# Nanobody mutations at a helix and loop surface of Prp

The target is Prp, a cysteine protease of Bacillota that processes a ribosomal protein. The site comprises the end of a helix, the loop after it and a second loop nearby, where acidic side chains lie among hydrophobic ones. The binder is a 112-residue nanobody, and both chains are numbered sequentially rather than by an antibody scheme.

Target sequence: MTRVTIFRQKGRIAGFSADGHTGFAEEGEDIVCSAVSAVTQTAVLGITEVLELPAAVEFDEARLYCMLEKGIAEAAWQKAELILETMAVGLRSIADSYGDYIKIIEREV

Starting nanobody: EVQLVESGGGLVQAGGSLRLSCVASGIDIEGLPLAWYRQPPGNERDWVATIGAKAIHEADSVKGRFTVSRDNAKNTLYLQMNSLEPEDTATYYCWDRRRNIWGQGTLVTVSS

Backbone model:
């Protein structure tokens, strides 16, 4: 099961953690893991490469973590927020189709 | 091998100015997204400023006081720090995000 935690600060999306599956997986789990990886990595690239904004990013074979840095100006934060909310909508669309293979949790941080 | 080396730290009085340098070797910094971070004593590392190919971003806490720039001919990233406050006391690091390479840091101490 692929697990995504959406981090919010006073209701505003600020980051996420995506925990994939390692080792053996069913075909549905592989498809979902790949889809989630594509959507989440694209969001990170949008923030870091397109907006050139600072984020704490941790990546290993089973996990992608991304959190916007403190002190980003409001106008830039709004652009990063748009990217992250778009990602969240995409992930919920995947969950609508593959609900047995993905769990999305929201957490205030 | 890619290396980043910070310099220019020291002791300065509140209200003073200091210019930090980060000299890169093994890479060409032109267009490369680079950043300044700082770690106050006993605290976590905080983002200060980022300079990319198209954009410059500065933390709210330093906006208007600090300016990030680069000199491609010298392969060097700069942080000009003006109107320094005791709260700016920290070890300052430069960072290459794409390679996840940090410098060793340069200490800035701002006395009141």

All structures and binding outcomes here are computed predictions, with no measured affinities behind them.

Initially, the binder's CDR2 lies along target residues V50 to L53, and its CDR3 arginines, R97 and R98, pair with target E49. Framework residues Y37, W47 and D60 meet the target's second loop, around E69 to I72. Mutations always refer to the binder, and each variant is compared with the working design, the best so far.

## CDR3 and CDR2 at the helix end

If A53S+R97E is engineered into the binder, the target is predicted to find it a far looser partner. Originally, binder A53 makes a backbone hydrogen bond to target E52, while R97 pairs with target E49 and both touches T48 and bonds to its backbone. The variant has no reliable pose. Repulsion between the new glutamate and E49 is plausible, although neither mutation is tested alone.

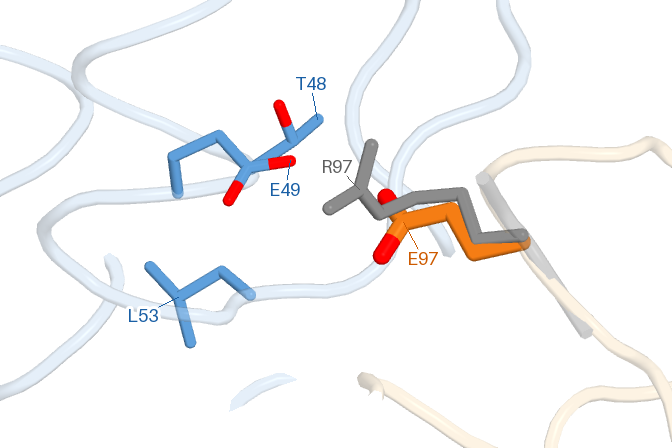
R97E near target T48, E49 and L53, with the old side chain gray, the new one orange and target residues blue. In every panel, a dashed line is a polar contact in that particular model; the description keeps to bonds found in a majority of the models.

The model estimates that H57T+R97E greatly diminishes binding, again without a dependable pose. Threonine replaces a histidine that bonds to the target's L51 backbone and rests against L53. The charge reversal common to both variants is the likelier cause, but the shorter residue 57 may contribute.

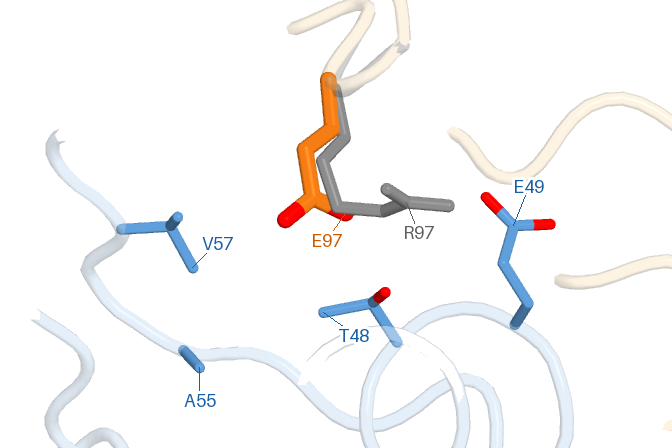
R97E with target T48, E49, A55 and V57, the variant being laid onto the earlier design's pose.

The predicted affinity of K54R+A55N rises above that of the working design. Arginine keeps the lysine's contacts with target V50 and E52, adding a hydrogen bond to the E49 backbone and a salt bridge to E52. Asparagine keeps the alanine's backbone bond to E52 and adds a further bond and packing there. Both supply hydrogen-bond donors to an acceptor-rich surface, so either could explain the gain. Both are carried forward.

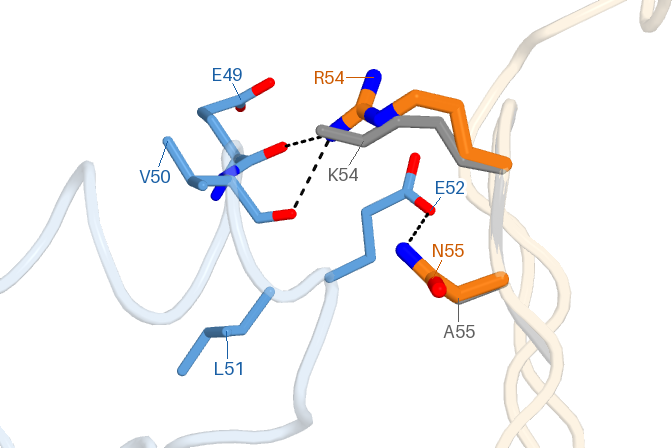
K54R and A55N beside target E49, V50, L51 and E52.

## CDR2 along the target's first loop

For G52L+E58R, predicted binding goes sharply down. Binder G52 only grazes target E52, and binder E58 only grazes target G71. No convincing pose emerges, and such slight original contacts do not explain the loss, though leucine may need room that glycine does not.

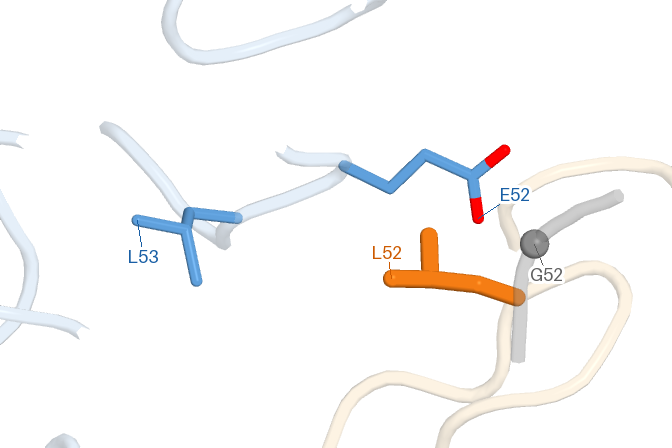
G52L near target E52 and L53.

Introducing T50L+H57Y is expected to make the binder a tighter partner. Where threonine scarcely reached the target, leucine sits against target P54. Tyrosine preserves the histidine's contacts with target L51 and L53 and extends to E52 and A76. Binder R97 trades its salt bridge with target E49 for a bond to the L53 backbone, and binder N55 stops packing against E52. Fuller coverage of the hydrophobic patch probably outweighs these losses, and both mutations join the working design.

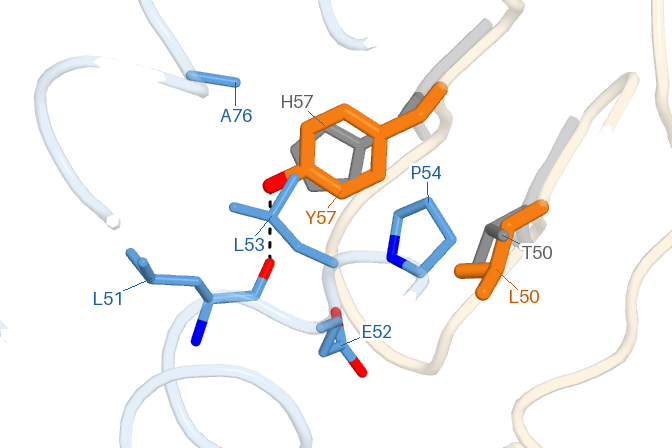
H57Y and T50L with target L51, E52, L53, P54 and A76.

The model estimates that G52N+A53N greatly weakens binding. The original pair lies next to target E52, with binder A53 bonded to it through the backbone, and the variant cannot be placed with confidence. Two larger side chains may crowd this stretch of CDR2.

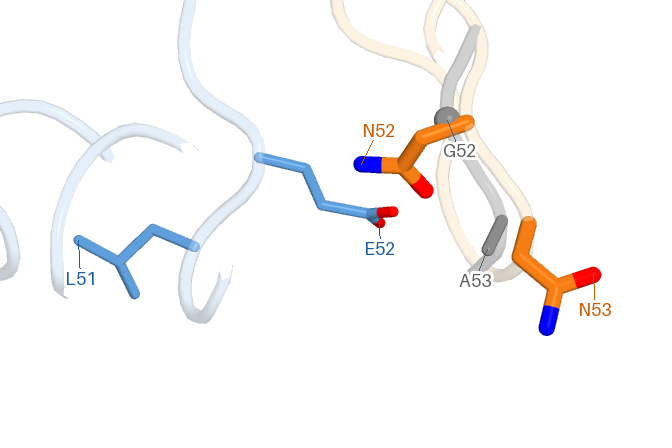
G52N and A53N near target L51 and E52, the variant being laid onto the earlier design's pose.

The affinity of the Y57V variant probably sinks far below that of the working design. Valine still touches target L53 but loses the bond to the L51 backbone and the contacts with E52 and A76. Binder N55 exchanges a bond to target E52 for one to L51, and it and binder L50 settle against E52, evidently without compensating. This single mutation suggests that position 57 needs reach and a hydrogen-bond donor.

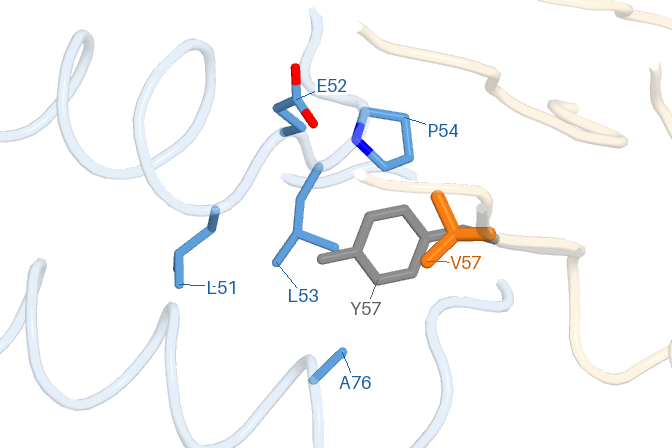
Y57V with target L51, E52, L53, P54 and A76.

With R54Y+Y57W, computed binding drops steeply. Tyrosine at 54 stays against target E52 but gives up the arginine's bonds to the E49 and V50 backbone. Tryptophan bonds to the backbone of target L51 and E52 and covers L53, P54 and A76, while binder L50 takes over packing on E52. Losing the arginine may be costly, but the contacts do not readily explain so large a drop.

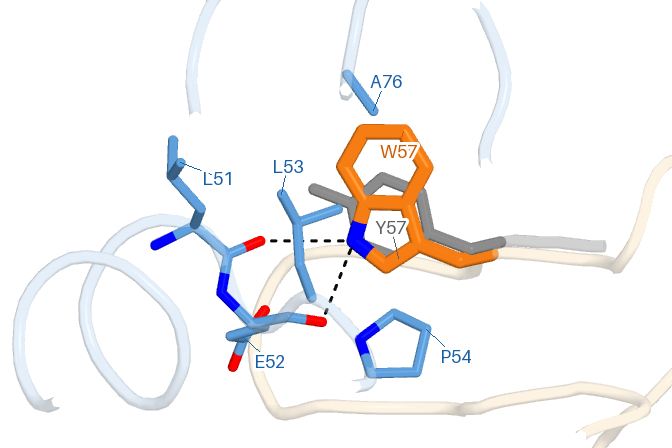
Y57W with target L51, E52, L53, P54 and A76.

If L50R is introduced, the target is predicted to find the binder a far looser partner. The leucine rests on target P54, whereas the arginine variant has no trustworthy pose. A long, charged side chain apparently suits this nonpolar spot poorly, despite the glutamates nearby.

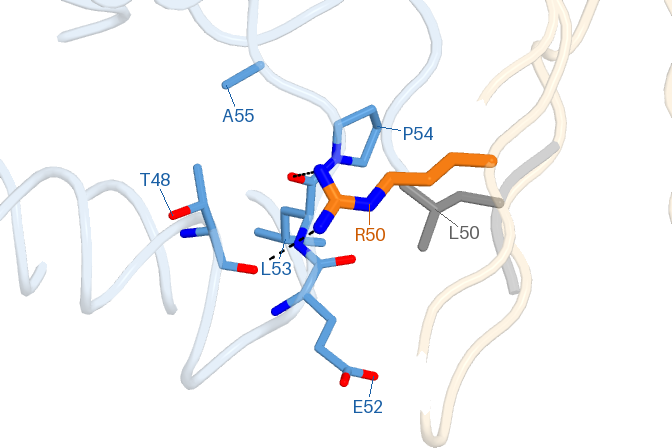
L50R amid target T48, E52, L53, P54 and A55.

The model estimates that R54Y+N55Y diminishes binding. Position 54 again loses its bonds to the target's E49 and V50 backbone, and position 55 loses its side-chain bond to E52. Binder Y55 now leans on target L51 and E52, and binder Y57 also reaches L51. The added aromatic packing seems not to repay the lost polar contacts.

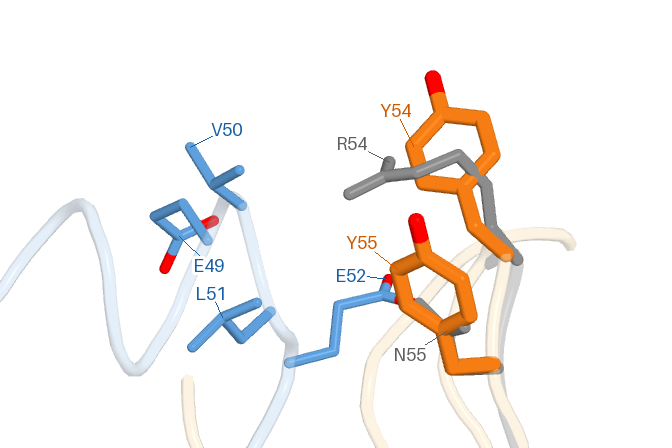
N55Y and R54Y beside target E49, V50, L51 and E52.

## The three CDRs around target E49 and E52

The predicted affinity of A53P+R97K falls below that of the working design. Proline touches target E52 but, lacking a backbone NH, gives up the alanine's hydrogen bond. Lysine keeps the charge and the bonds to the target's T48 and L53 backbone, but no longer packs against T48. Either loss could account for the result.

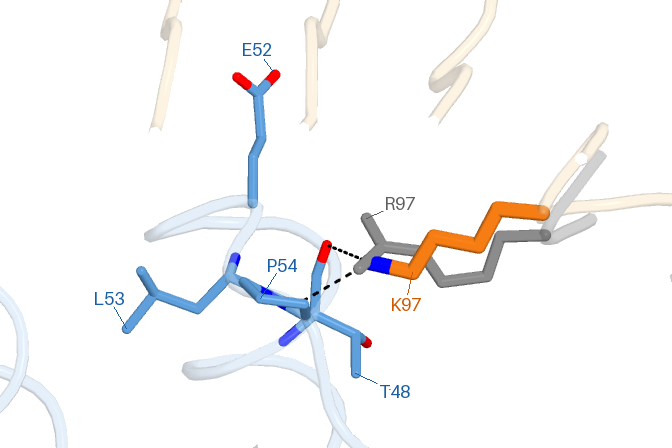
R97K with target T48, E52, L53 and P54.

For N55H+R97Y, predicted binding goes far down. Histidine retains the asparagine's bonds to target E52 and adds contact with L51. Tyrosine abandons the arginine's backbone partners, target T48 and L53, instead bonding to the E52 backbone and lying against L53 and P54. The framework contacts also shift: binder Y37 leaves target E69 as W95 meets it, and binder W47 moves from target P54 toward G71 and A73. This suggests that the whole nanobody is seated less favorably.

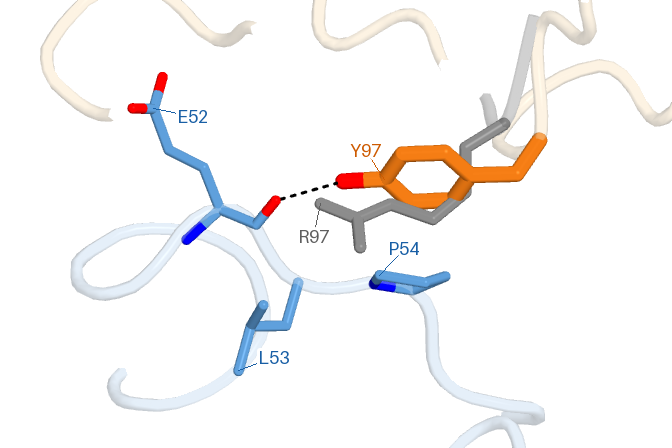
R97Y with target E52, L53 and P54, the old binder being laid onto the new pose.

Engineering in G52N+R98N is expected to give a much looser partner. The variant enlarges the glycine beside target E52 and removes the arginine that pairs with target E49. No reliable pose is found, and the two effects cannot be separated here.

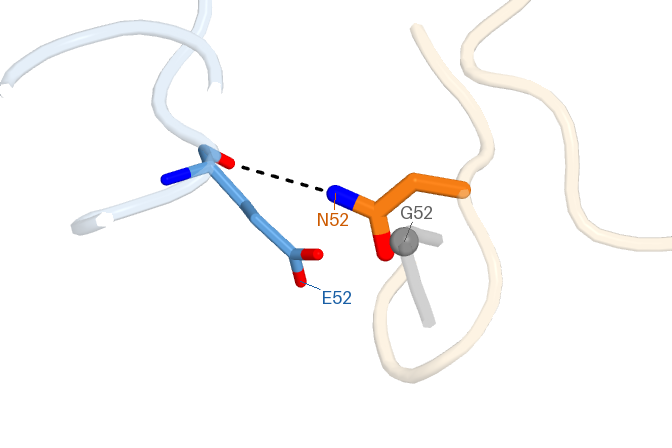
G52N beside target E52.

The model estimates that P33H boosts binding. This CDR1 proline has no lasting contact with the target, whereas histidine lies against target E49 and E52 and hydrogen-bonds to E52. A polar ring able to donate a hydrogen bond plausibly suits the two glutamates. The gain belongs to this mutation alone, and it is carried forward.

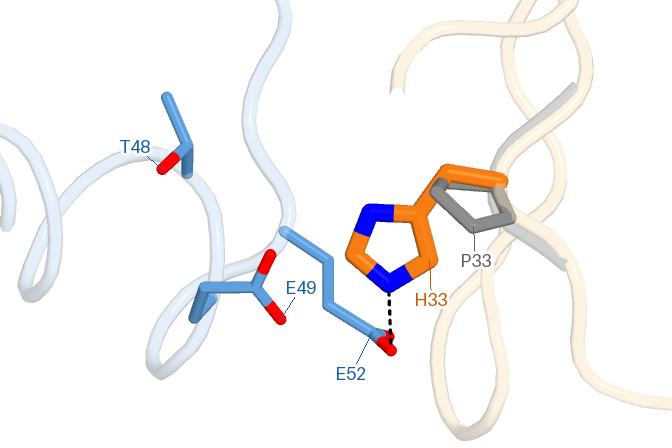
P33H with target T48, E49 and E52.

The affinity of A53S+R54K probably stays about level with that of the working design. Serine keeps the alanine's backbone bond to target E52 and adds another bond to it. Lysine retains only its backbone bond to E52, losing the arginine's packing, salt bridge and bonds to target E49 and V50. Gain and loss may cancel, or the arginine's extra contacts may be dispensable here. The working design is unchanged.

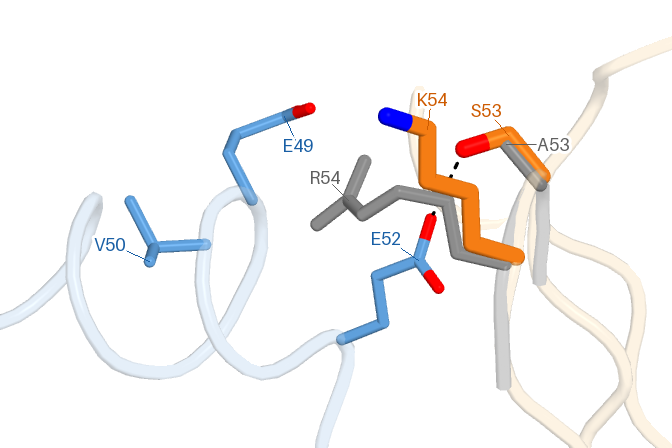
R54K and A53S near target E49, V50 and E52.

With G52N alone, predicted binding falls sharply and no confident pose remains. Because the glycine hardly touches target E52, its value probably lies in leaving space or allowing the CDR2 backbone its shape. This could also explain the other variants that replace it.

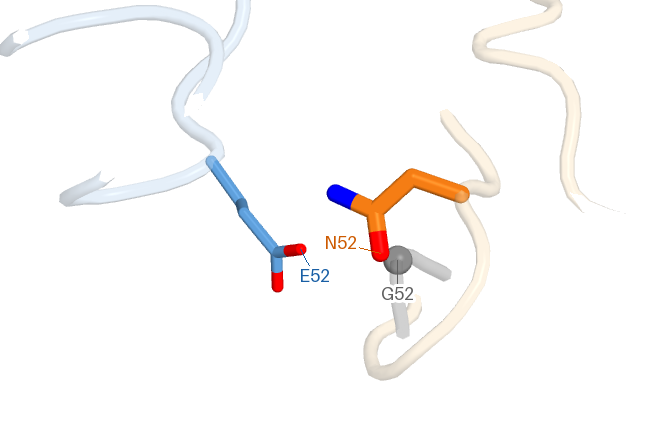
G52N next to target E52.

## The interface as a whole

The best design carries P33H+T50L+K54R+A55N+H57Y. It is predicted to bind far better than the starting nanobody, with a confidently modelled interface.

Final nanobody: EVQLVESGGGLVQAGGSLRLSCVASGIDIEGLHLAWYRQPPGNERDWVALIGARNIYEADSVKGRFTVSRDNAKNTLYLQMNSLEPEDTATYYCWDRRRNIWGQGTLVTVSS

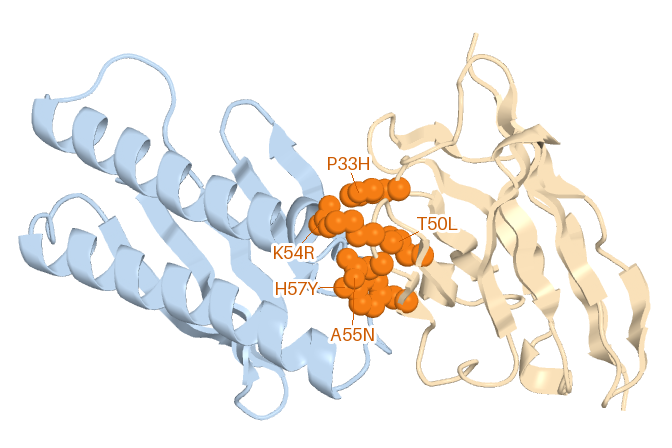
The final complex, with the target pale blue, the binder pale orange and side chains that differ from the start as orange spheres.

The predictions favor a binder that surrounds target E52 and the neighboring exposed backbone with hydrogen-bond donors. Binder H33, R54 and N55 provide these, together with the backbone of a small residue at 53, and lysine at 54 is tolerated alongside S53. The hydrophobic patch of target L53 and P54 is best served by leucine at binder position 50 and tyrosine at 57, which also bonds to the target's L51 backbone. In CDR3, the favored arginines at 97 and 98 engage the target's backbone and E49, respectively. Framework residues Y37, D46, W47 and D60 hold the target's second loop, though none is tested by mutation.

The predictions argue most clearly against replacing binder G52, putting arginine at 50 or shortening 57 to valine. On the weaker evidence of paired mutations, they also disfavor proline at 53, tyrosine at 54 and replacing R97, particularly with glutamate or tyrosine.